Interviewer: The target is the CdiA-CT RNAse A domain-containing protein from Alcaligenaceae, a bacterial protein, and the binder is a nanobody. Residues are numbered sequentially along each chain.
Target sequence: MTAFCVFGITEPLARKSAEAASKTWLAKMSSQERAEVTAATVDAWIRDRTAEMLKNGKPKQVSAAFDAPQFAEDWIALAKRTVKARGLRVMVRGEKTDRHGATVISKRTKRPVIAWVPYQP
Starting binder sequence: QVQLVESGGGLVQAGGSLRLSCAASGSIGEIIVMGWYRQAPGKERELVAAILSKRFIVYADSVKGRFTISRDNAKNTVYLQMNSLKPEDTAVYYCNFELESDDPYSVKPDDYWGKGTPVTVSS

A model of the two together, with the target as the first chain:
Amino acid sequence: MTAFCVFGITEPLARKSAEAASKTWLAKMSSQERAEVTAATVDAWIRDRTAEMLKNGKPKQVSAAFDAPQFAEDWIALAKRTVKARGLRVMVRGEKTDRHGATVISKRTKRPVIAWVPYQP
Amino acid sequence: QVQLVESGGGLVQAGGSLRLSCAASGSIGEIIVMGWYRQAPGKERELVAAILSKRFIVYADSVKGRFTISRDNAKNTVYLQMNSLKPEDTAVYYCNFELESDDPYSVKPDDYWGKGTPVTVSS
Repeated sequence: MTAFCVFGITEPLARKSAEAASKTWLAKMSSQERAEVTAATVDAWIRDRTAEMLKNGKPKQVSAAFDAPQFAEDWIALAKRTVKARGLRVMVRGEKTDRHGATVISKRTKRPVIAWVPYQP
Repeated sequence: QVQLVESGGGLVQAGGSLRLSCAASGSIGEIIVMGWYRQAPGKERELVAAILSKRFIVYADSVKGRFTISRDNAKNTVYLQMNSLKPEDTAVYYCNFELESDDPYSVKPDDYWGKGTPVTVSS
């Protein structure tokens, strides 16, 4: 299992997420209601949602997992030159801790929760 | 896990008003869209109103000018102010939240529905 990835927000992923969300709320409308929502309105919403995610969205995994932190750093360098992005950060699989530094224990398994945590070189 | 709790329904005479509320319980991720839907007996569920963003609000034609949707982001709550109620507005009203997925490989939003709150408008 690879142990490193990149978290952050990138414009292409934010746009794909907004596109999927628009399909979901459009699917809840009748055919007549959908006809009243123009393509221009949907496109404007996608642009606005994408921009909101770039400004205020919660960082999430944006890269595949890597075997070494250098690959994640290279991914960040490439992303910074090719797409709009915010908060790009190397993460590593490790034991999750709470705000007090104590290891978080799964109630189901009774073992430490393993999650993506900030990488400290 | 997210649970949605509606309140504010009930019986009201035609021309009256009701305010529906729907709040998400617990720790909740990022909400993309909040909406209200209704279903009368023997009819299909229909959109009533949705807040798609700060600048994009959609109303069904049948409620425009009478109903107002609003949200309180600090409370993760959506409201529906229903004025000038008509017997045709009688239905079970459902709230719906679309949330940003926390799955790193999915762009599809997580979709949550309330259990519904009945509204009856008598003539």
All structures and outcomes here are computed by a structure prediction model; no assay has measured binding. The first variant is N96K. N96 sits in the binder's CDR3, where it hydrogen-bonds to the target's K28 and lies against it. Claim: the N96K variant and the current lead bind the target about equally. True or false?

Designer: False; the variant is predicted to bind worse, so the starting design stays the current lead. With K96 the model no longer settles on a confident placement, so there are no new contacts to read. A likely reason is charge: a lysine here brings a second positive group towards the target's positive K28.

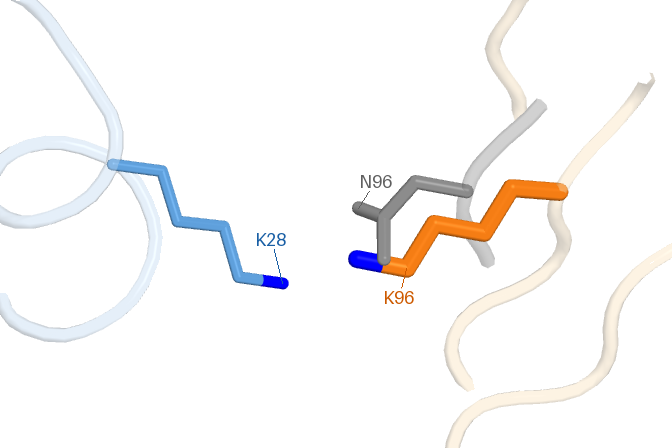
Close-up of N96K beside the target's K28, with the old side chain in gray, the new one in orange and the target's residues in blue. Here and below, any dashes link polar atoms that lie close in one sampled model; the discussion ignores those that don't recur across predictions.

Interviewer: Next is E98L, also in CDR3. E98 lies against the target's T24 and W25, hydrogen-bonds to the backbone of W25 and forms a salt bridge with K28. Could E98L weaken the interaction with the target?

Designer: Unlikely; it should strengthen it, and the predicted gain is large. E98L becomes the current lead. L98 keeps the contact with T24 and W25 but gives up the hydrogen bond and the salt bridge. Elsewhere, the binder's Y37 gains a hydrogen bond to W25, while N96 loses its own to K28. The inference is that a greasy side chain suits the surface beside W25 better than a charged one, even at the cost of a salt bridge.

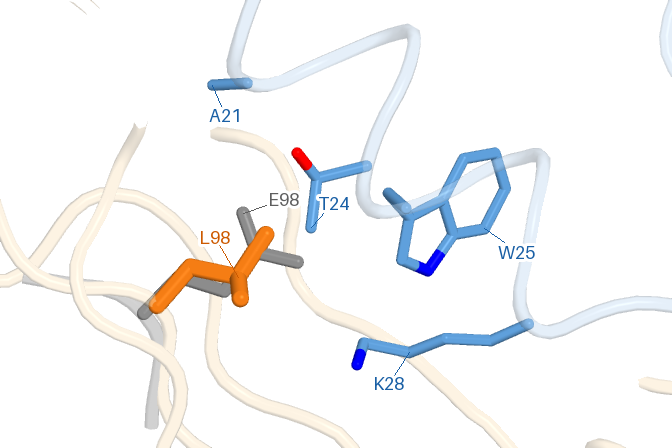
Close-up of E98L with the target's A21, T24, W25 and K28.

Interviewer: Now F56L, in CDR2. F56 rests on the target's A44, W45 and D48. Does F56L make this binder stickier to the target?

Designer: No, about equally sticky by prediction, so the current lead stays. L56 still covers A44 and W45 but no longer reaches D48. Some contacts shift further away: I32 leaves W45 and E100 loses its hydrogen bond to S17, while S101 and D103 each gain a backbone hydrogen bond to K60. Leucine probably holds up because it is still hydrophobic, though smaller than phenylalanine.

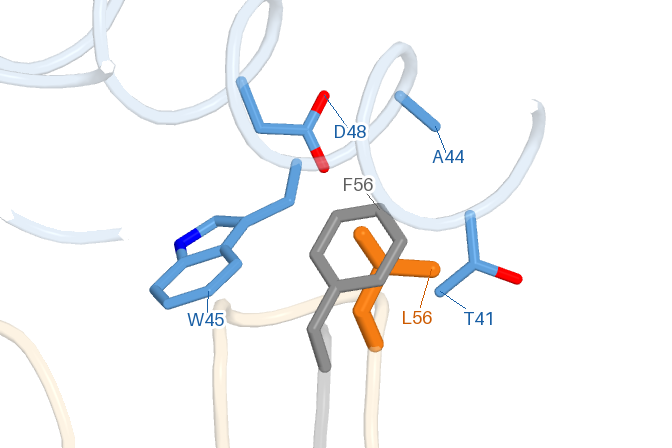
Close-up of F56L with the target's T41, A44, W45 and D48.

Interviewer: Same position, different chemistry: F56N puts a small polar side chain where F56 touches A44, W45 and D48. Gain, loss or no change?

Designer: Loss, as modelled; the current lead is kept. N56 gains a hydrogen bond to D48 and still touches W45, but contact with A44 is gone. The new polar bond apparently doesn't repay the lost hydrophobic cover, which fits with leucine being tolerated here.

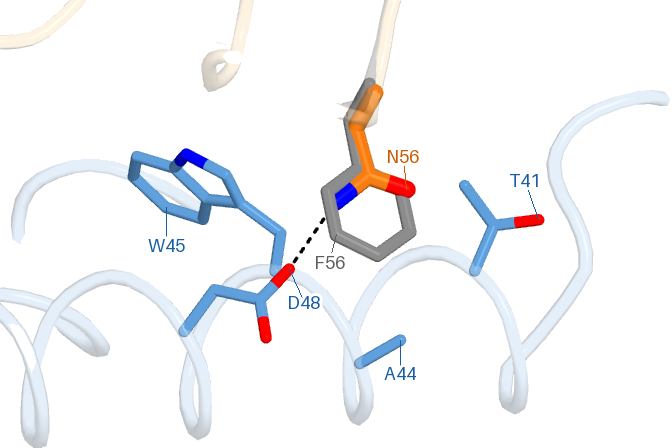
Close-up of F56N with the target's T41, A44, W45 and D48.

Interviewer: Back to CDR3 for N96L. In the current lead, N96 lies against K28 without the hydrogen bond it started with. Is binding lost with N96L?

Designer: Yes, binding is predicted to decline, and the lead doesn't change. L96 still lies against K28, so the local contact looks much the same. The visible losses are elsewhere: I32 to W45, R55's salt bridge with D48, and E100's hydrogen bond to S17. A greasy side chain may simply be a poor partner for a charged lysine, but the contacts don't settle why these distant ones go.

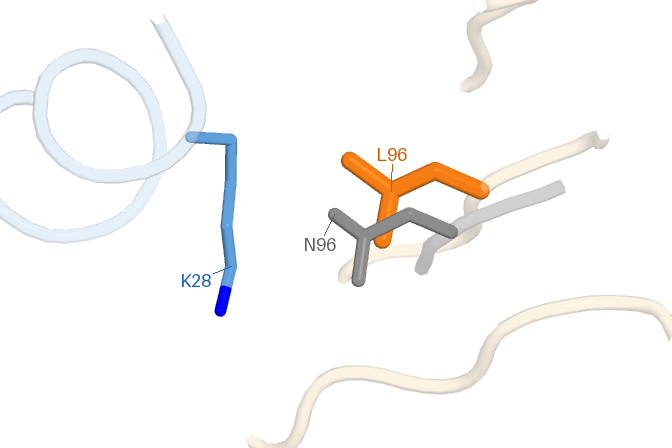
Close-up of N96L with the target's K28.

Interviewer: Y105N is further along CDR3, where Y105 hydrogen-bonds to the target's Q61. Claim: the Y105N variant and the current lead bind the target about equally. True or false?

Designer: False; the variant is predicted to bind better, and it becomes the current lead, now carrying E98L and Y105N. N105 keeps the hydrogen bond to Q61 and also lies against it. Nearby, P104 moves from Q61 to the target's F7, and E100 picks up contact with K60. One plausible reading is that a compact polar side chain serves Q61 without tyrosine's bulk, letting the loop settle differently.

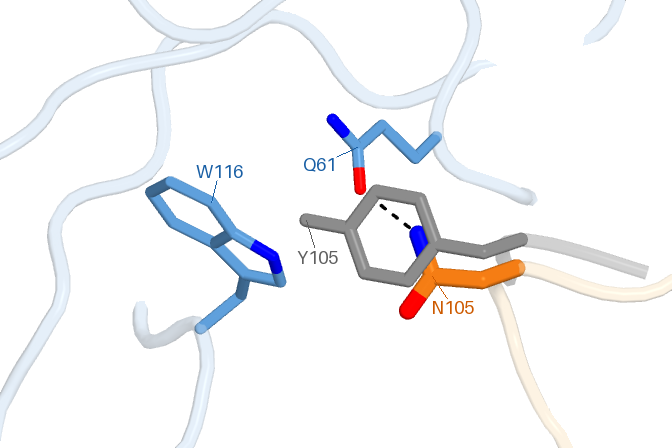
Close-up of Y105N with the target's Q61 and W116, the old binder laid onto the new pose.

Interviewer: D102W comes next, still in CDR3. D102 makes only marginal contact with the target's K58. Could D102W weaken the interaction with the target?

Designer: Yes, it likely weakens it, so the current lead stands. W102 finds no lasting contact of its own, despite its size. L47 also loses M29, and P109 loses A21. The likely cost is the negative charge, which suits a neighborhood containing the positive K58, exchanged for a large aromatic group with nothing to rest on.

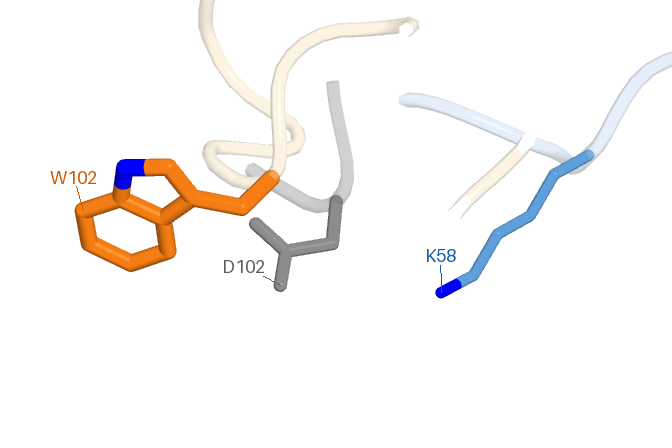
Close-up of D102W with the target's K58.

Interviewer: F56L returns, this time on the lead that carries N105. Here F56 touches T41, A44, W45 and D48. Does F56L make this binder stickier to the target?

Designer: No, about equally sticky in the prediction, and the current lead remains. L56 holds A44 and W45 but drops T41 and D48. The neighboring S53 now hydrogen-bonds to D48, which may offset part of that. As before, hydrophobic cover over A44 and W45 seems to be enough.

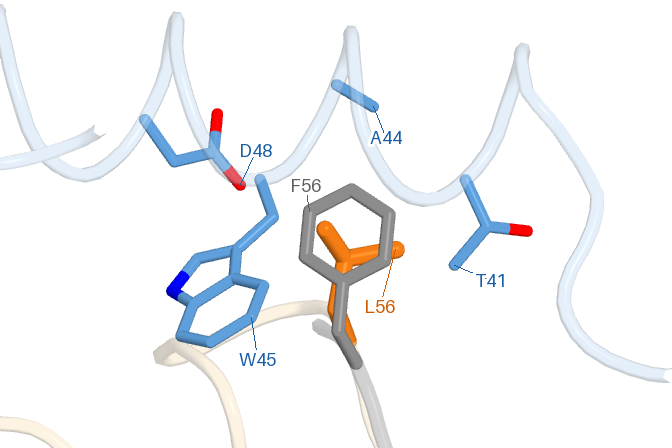
Close-up of F56L in the newer lead, with the target's T41, A44, W45 and D48.

Interviewer: L98M swaps one hydrophobic side chain for another, longer and more flexible. L98 touches T24, W25 and K28. Gain, loss or no change?

Designer: No change predicted, so L98 stays in the current lead. M98 keeps all three contacts and adds A21, while F56 loses T41. Both side chains are hydrophobic and of similar size, so this surface probably accepts either.

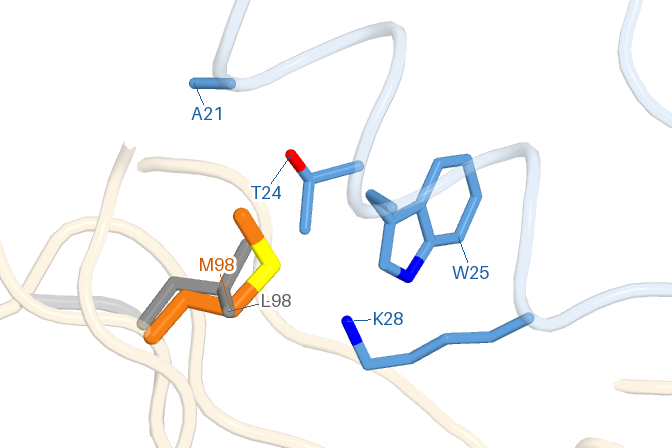
Close-up of L98M with the target's A21, T24, W25 and K28.

Interviewer: P104D places a charge in CDR3. P104 rests on the target's F7, and its backbone hydrogen-bonds with the backbone of Q61. Is binding lost with P104D?

Designer: No, it's preserved, according to the model, and the current lead is unchanged. D104 keeps both the F7 contact and the backbone bond, although N105 loses its hydrogen bond to Q61. The backbone bond doesn't depend on proline's side chain, which may be why the swap is tolerated.

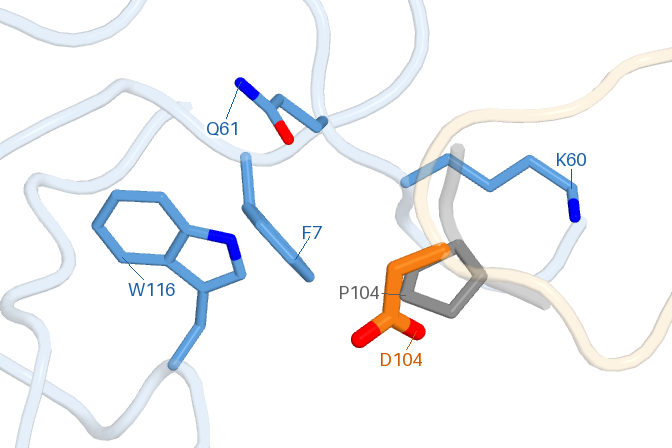
Close-up of P104D with the target's F7, K60, Q61 and W116.

Interviewer: Now CDR1, with I32Y. I32 lies against the target's A21 and R49. Claim: the I32Y variant and the current lead bind the target about equally. True or false?

Designer: False; the variant is predicted to bind worse, and the current lead holds. Y32 keeps A21, adds M53 and makes a backbone hydrogen bond to R49. But E100 loses its salt bridge with R49 and turns towards G57 and K58 instead, while F56 loses T41 and V58 loses W25. Tyrosine's extra bulk may be what disturbs the arrangement around R49.

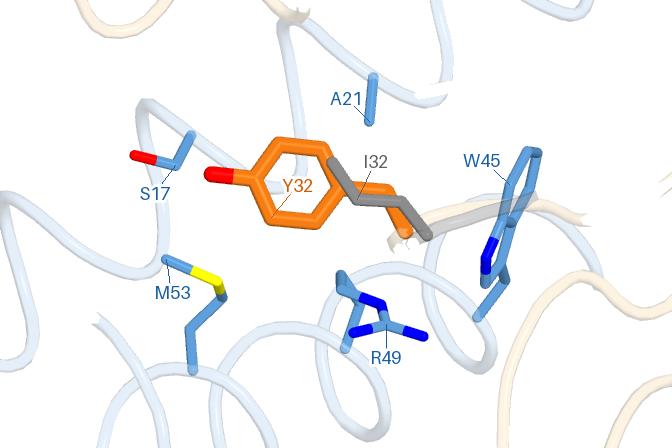
Close-up of I32Y with the target's S17, A21, W45, R49 and M53.

Interviewer: F56Y keeps the aromatic ring and adds a hydroxyl. F56 touches T41, A44, W45 and D48. Could F56Y weaken the interaction with the target?

Designer: Unlikely; it should stay similar, and the current lead stays too. Y56 still covers A44, W45 and D48, loses T41 and gains a hydrogen bond to D48. Since the ring still provides the cover that asparagine lacks, the added bond seems to be a bonus of little consequence.

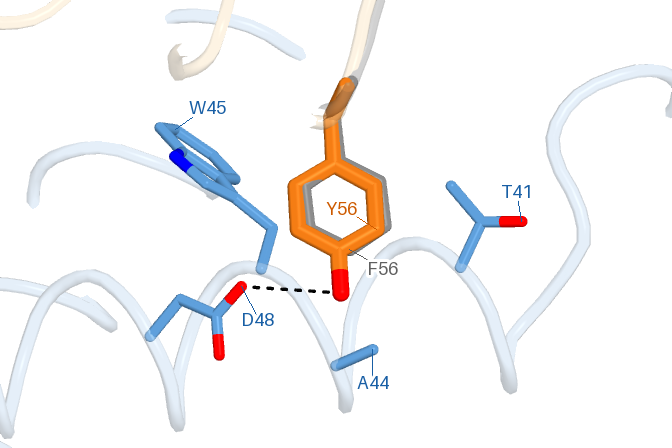
Close-up of F56Y with the target's T41, A44, W45 and D48.

Interviewer: R55T, in CDR2, removes a positive charge that forms a salt bridge with the target's D48. Does R55T make this binder stickier to the target?

Designer: No, about equally sticky as computed, so R55 remains in the lead. T55 hardly reaches D48, and V33 loses contact with W45. The salt bridge appears to contribute little overall; the contacts don't show what makes up for it.

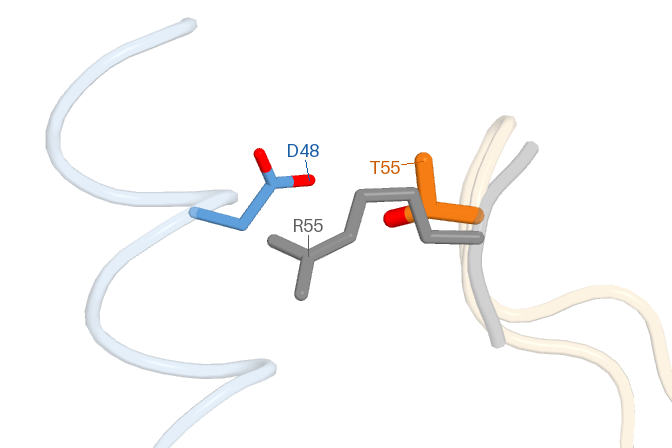
Close-up of R55T with the target's D48.

Interviewer: D102Y tests another aromatic at the CDR3 position that sits at the edge of K58. Gain, loss or no change?

Designer: Loss, on the model's reckoning, and the current lead is retained. Y102, like the tryptophan before it, has no lasting contact with the target. L47 loses M29, V58 loses W25, and N105 no longer lies against Q61. Both aromatic swaps remove the negative charge near K58, which remains the simplest explanation.

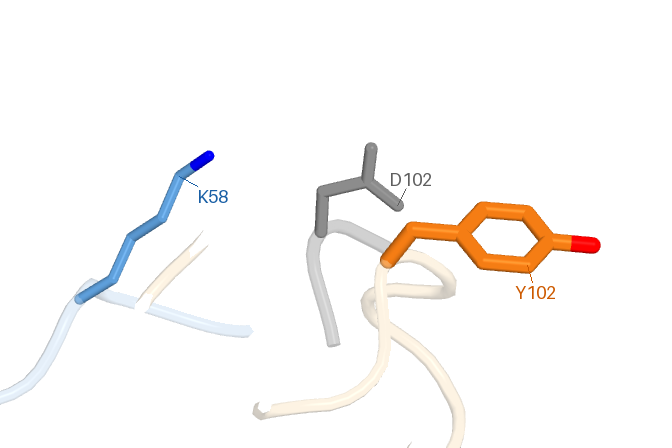
Close-up of D102Y with the target's K58.

Interviewer: E100L takes another negative charge out of CDR3. E100 forms a salt bridge with R49 and lies against K60. Is binding lost with E100L?

Designer: Yes, binding is expected to decline; the lead keeps E100. L100 touches M53 and K60, but the salt bridge is gone. P104 also gives up F7 and its backbone bond with Q61, moving back against Q61's side chain. Hydrophobic contact probably can't replace a charge facing the positive R49.

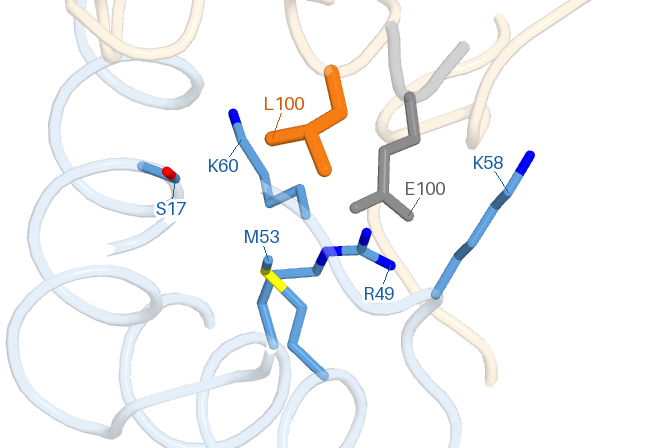
Close-up of E100L with the target's S17, R49, M53, K58 and K60.

Interviewer: K108F, late in CDR3, replaces a lysine that only grazes the target's A20. Claim: the K108F variant and the current lead bind the target about equally. True or false?

Designer: False; the variant is predicted to bind better and becomes the current lead. F108 lies squarely against A20. L98 gains A21, L47 gains E33, and N96 regains its hydrogen bond to K28, while Y37 loses its bond to W25 and I32 loses A21. A hydrophobic ring likely suits alanine better than a charged lysine does.

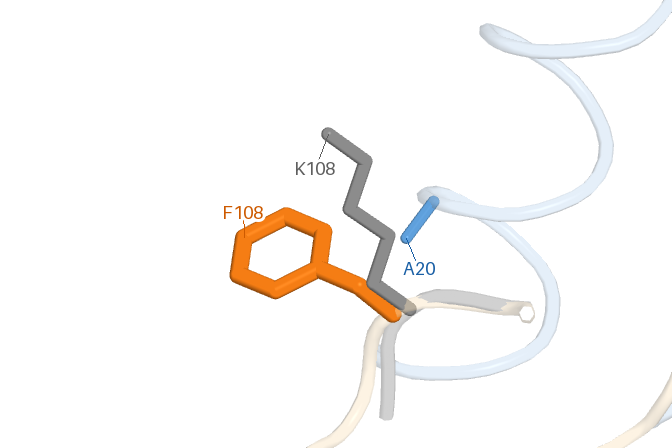
Close-up of K108F with the target's A20.

Interviewer: That was the last variant. Which design is best overall?

Designer: The one carrying E98L, Y105N and K108F, predicted to bind far better than the start.
Final binder sequence: QVQLVESGGGLVQAGGSLRLSCAASGSIGEIIVMGWYRQAPGKERELVAAILSKRFIVYADSVKGRFTISRDNAKNTVYLQMNSLKPEDTAVYYCNFLLESDDPNSVFPDDYWGKGTPVTVSS

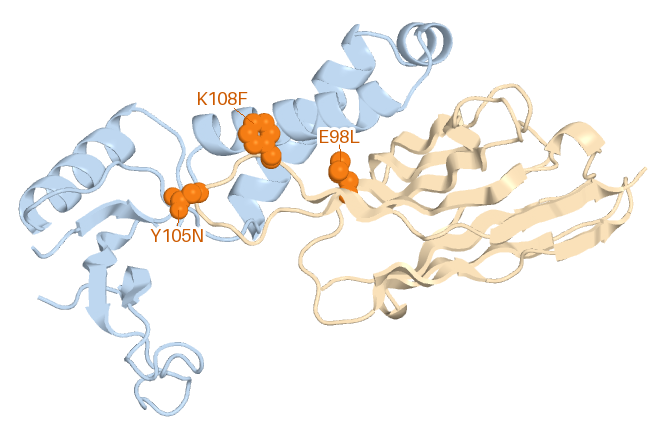
The whole final complex, with the target in pale blue, the binder in pale orange and the side chains that differ from the start as orange spheres.

Interviewer: So what does this target want from a binder?

Designer: The predictions favor hydrophobic side chains over its helical surface. At 98, beside T24 and W25, leucine or methionine serves and glutamate is far poorer. At 56, over A44 and W45, phenylalanine, leucine and tyrosine rank alike, while asparagine falls behind. At 108, phenylalanine against A20 beats lysine.

Around that surface, charge and polarity matter. Keep glutamate at 100 for R49 and aspartate at 102 near K58; leucine at the first and bulky aromatics at the second are predicted to cost binding. Keep asparagine at 96 beside K28, where both lysine and leucine do worse. At 105, asparagine is favored over tyrosine for meeting Q61.

Isoleucine at 32 is preferred to tyrosine, though the reason is less certain. Positions 55 and 104 look more forgiving: threonine and aspartate, respectively, change little. The broader caution is to avoid judging a mutation by its count of polar bonds: losing two at 98 accompanies the largest predicted gain, and adding one at 56 doesn't rescue asparagine.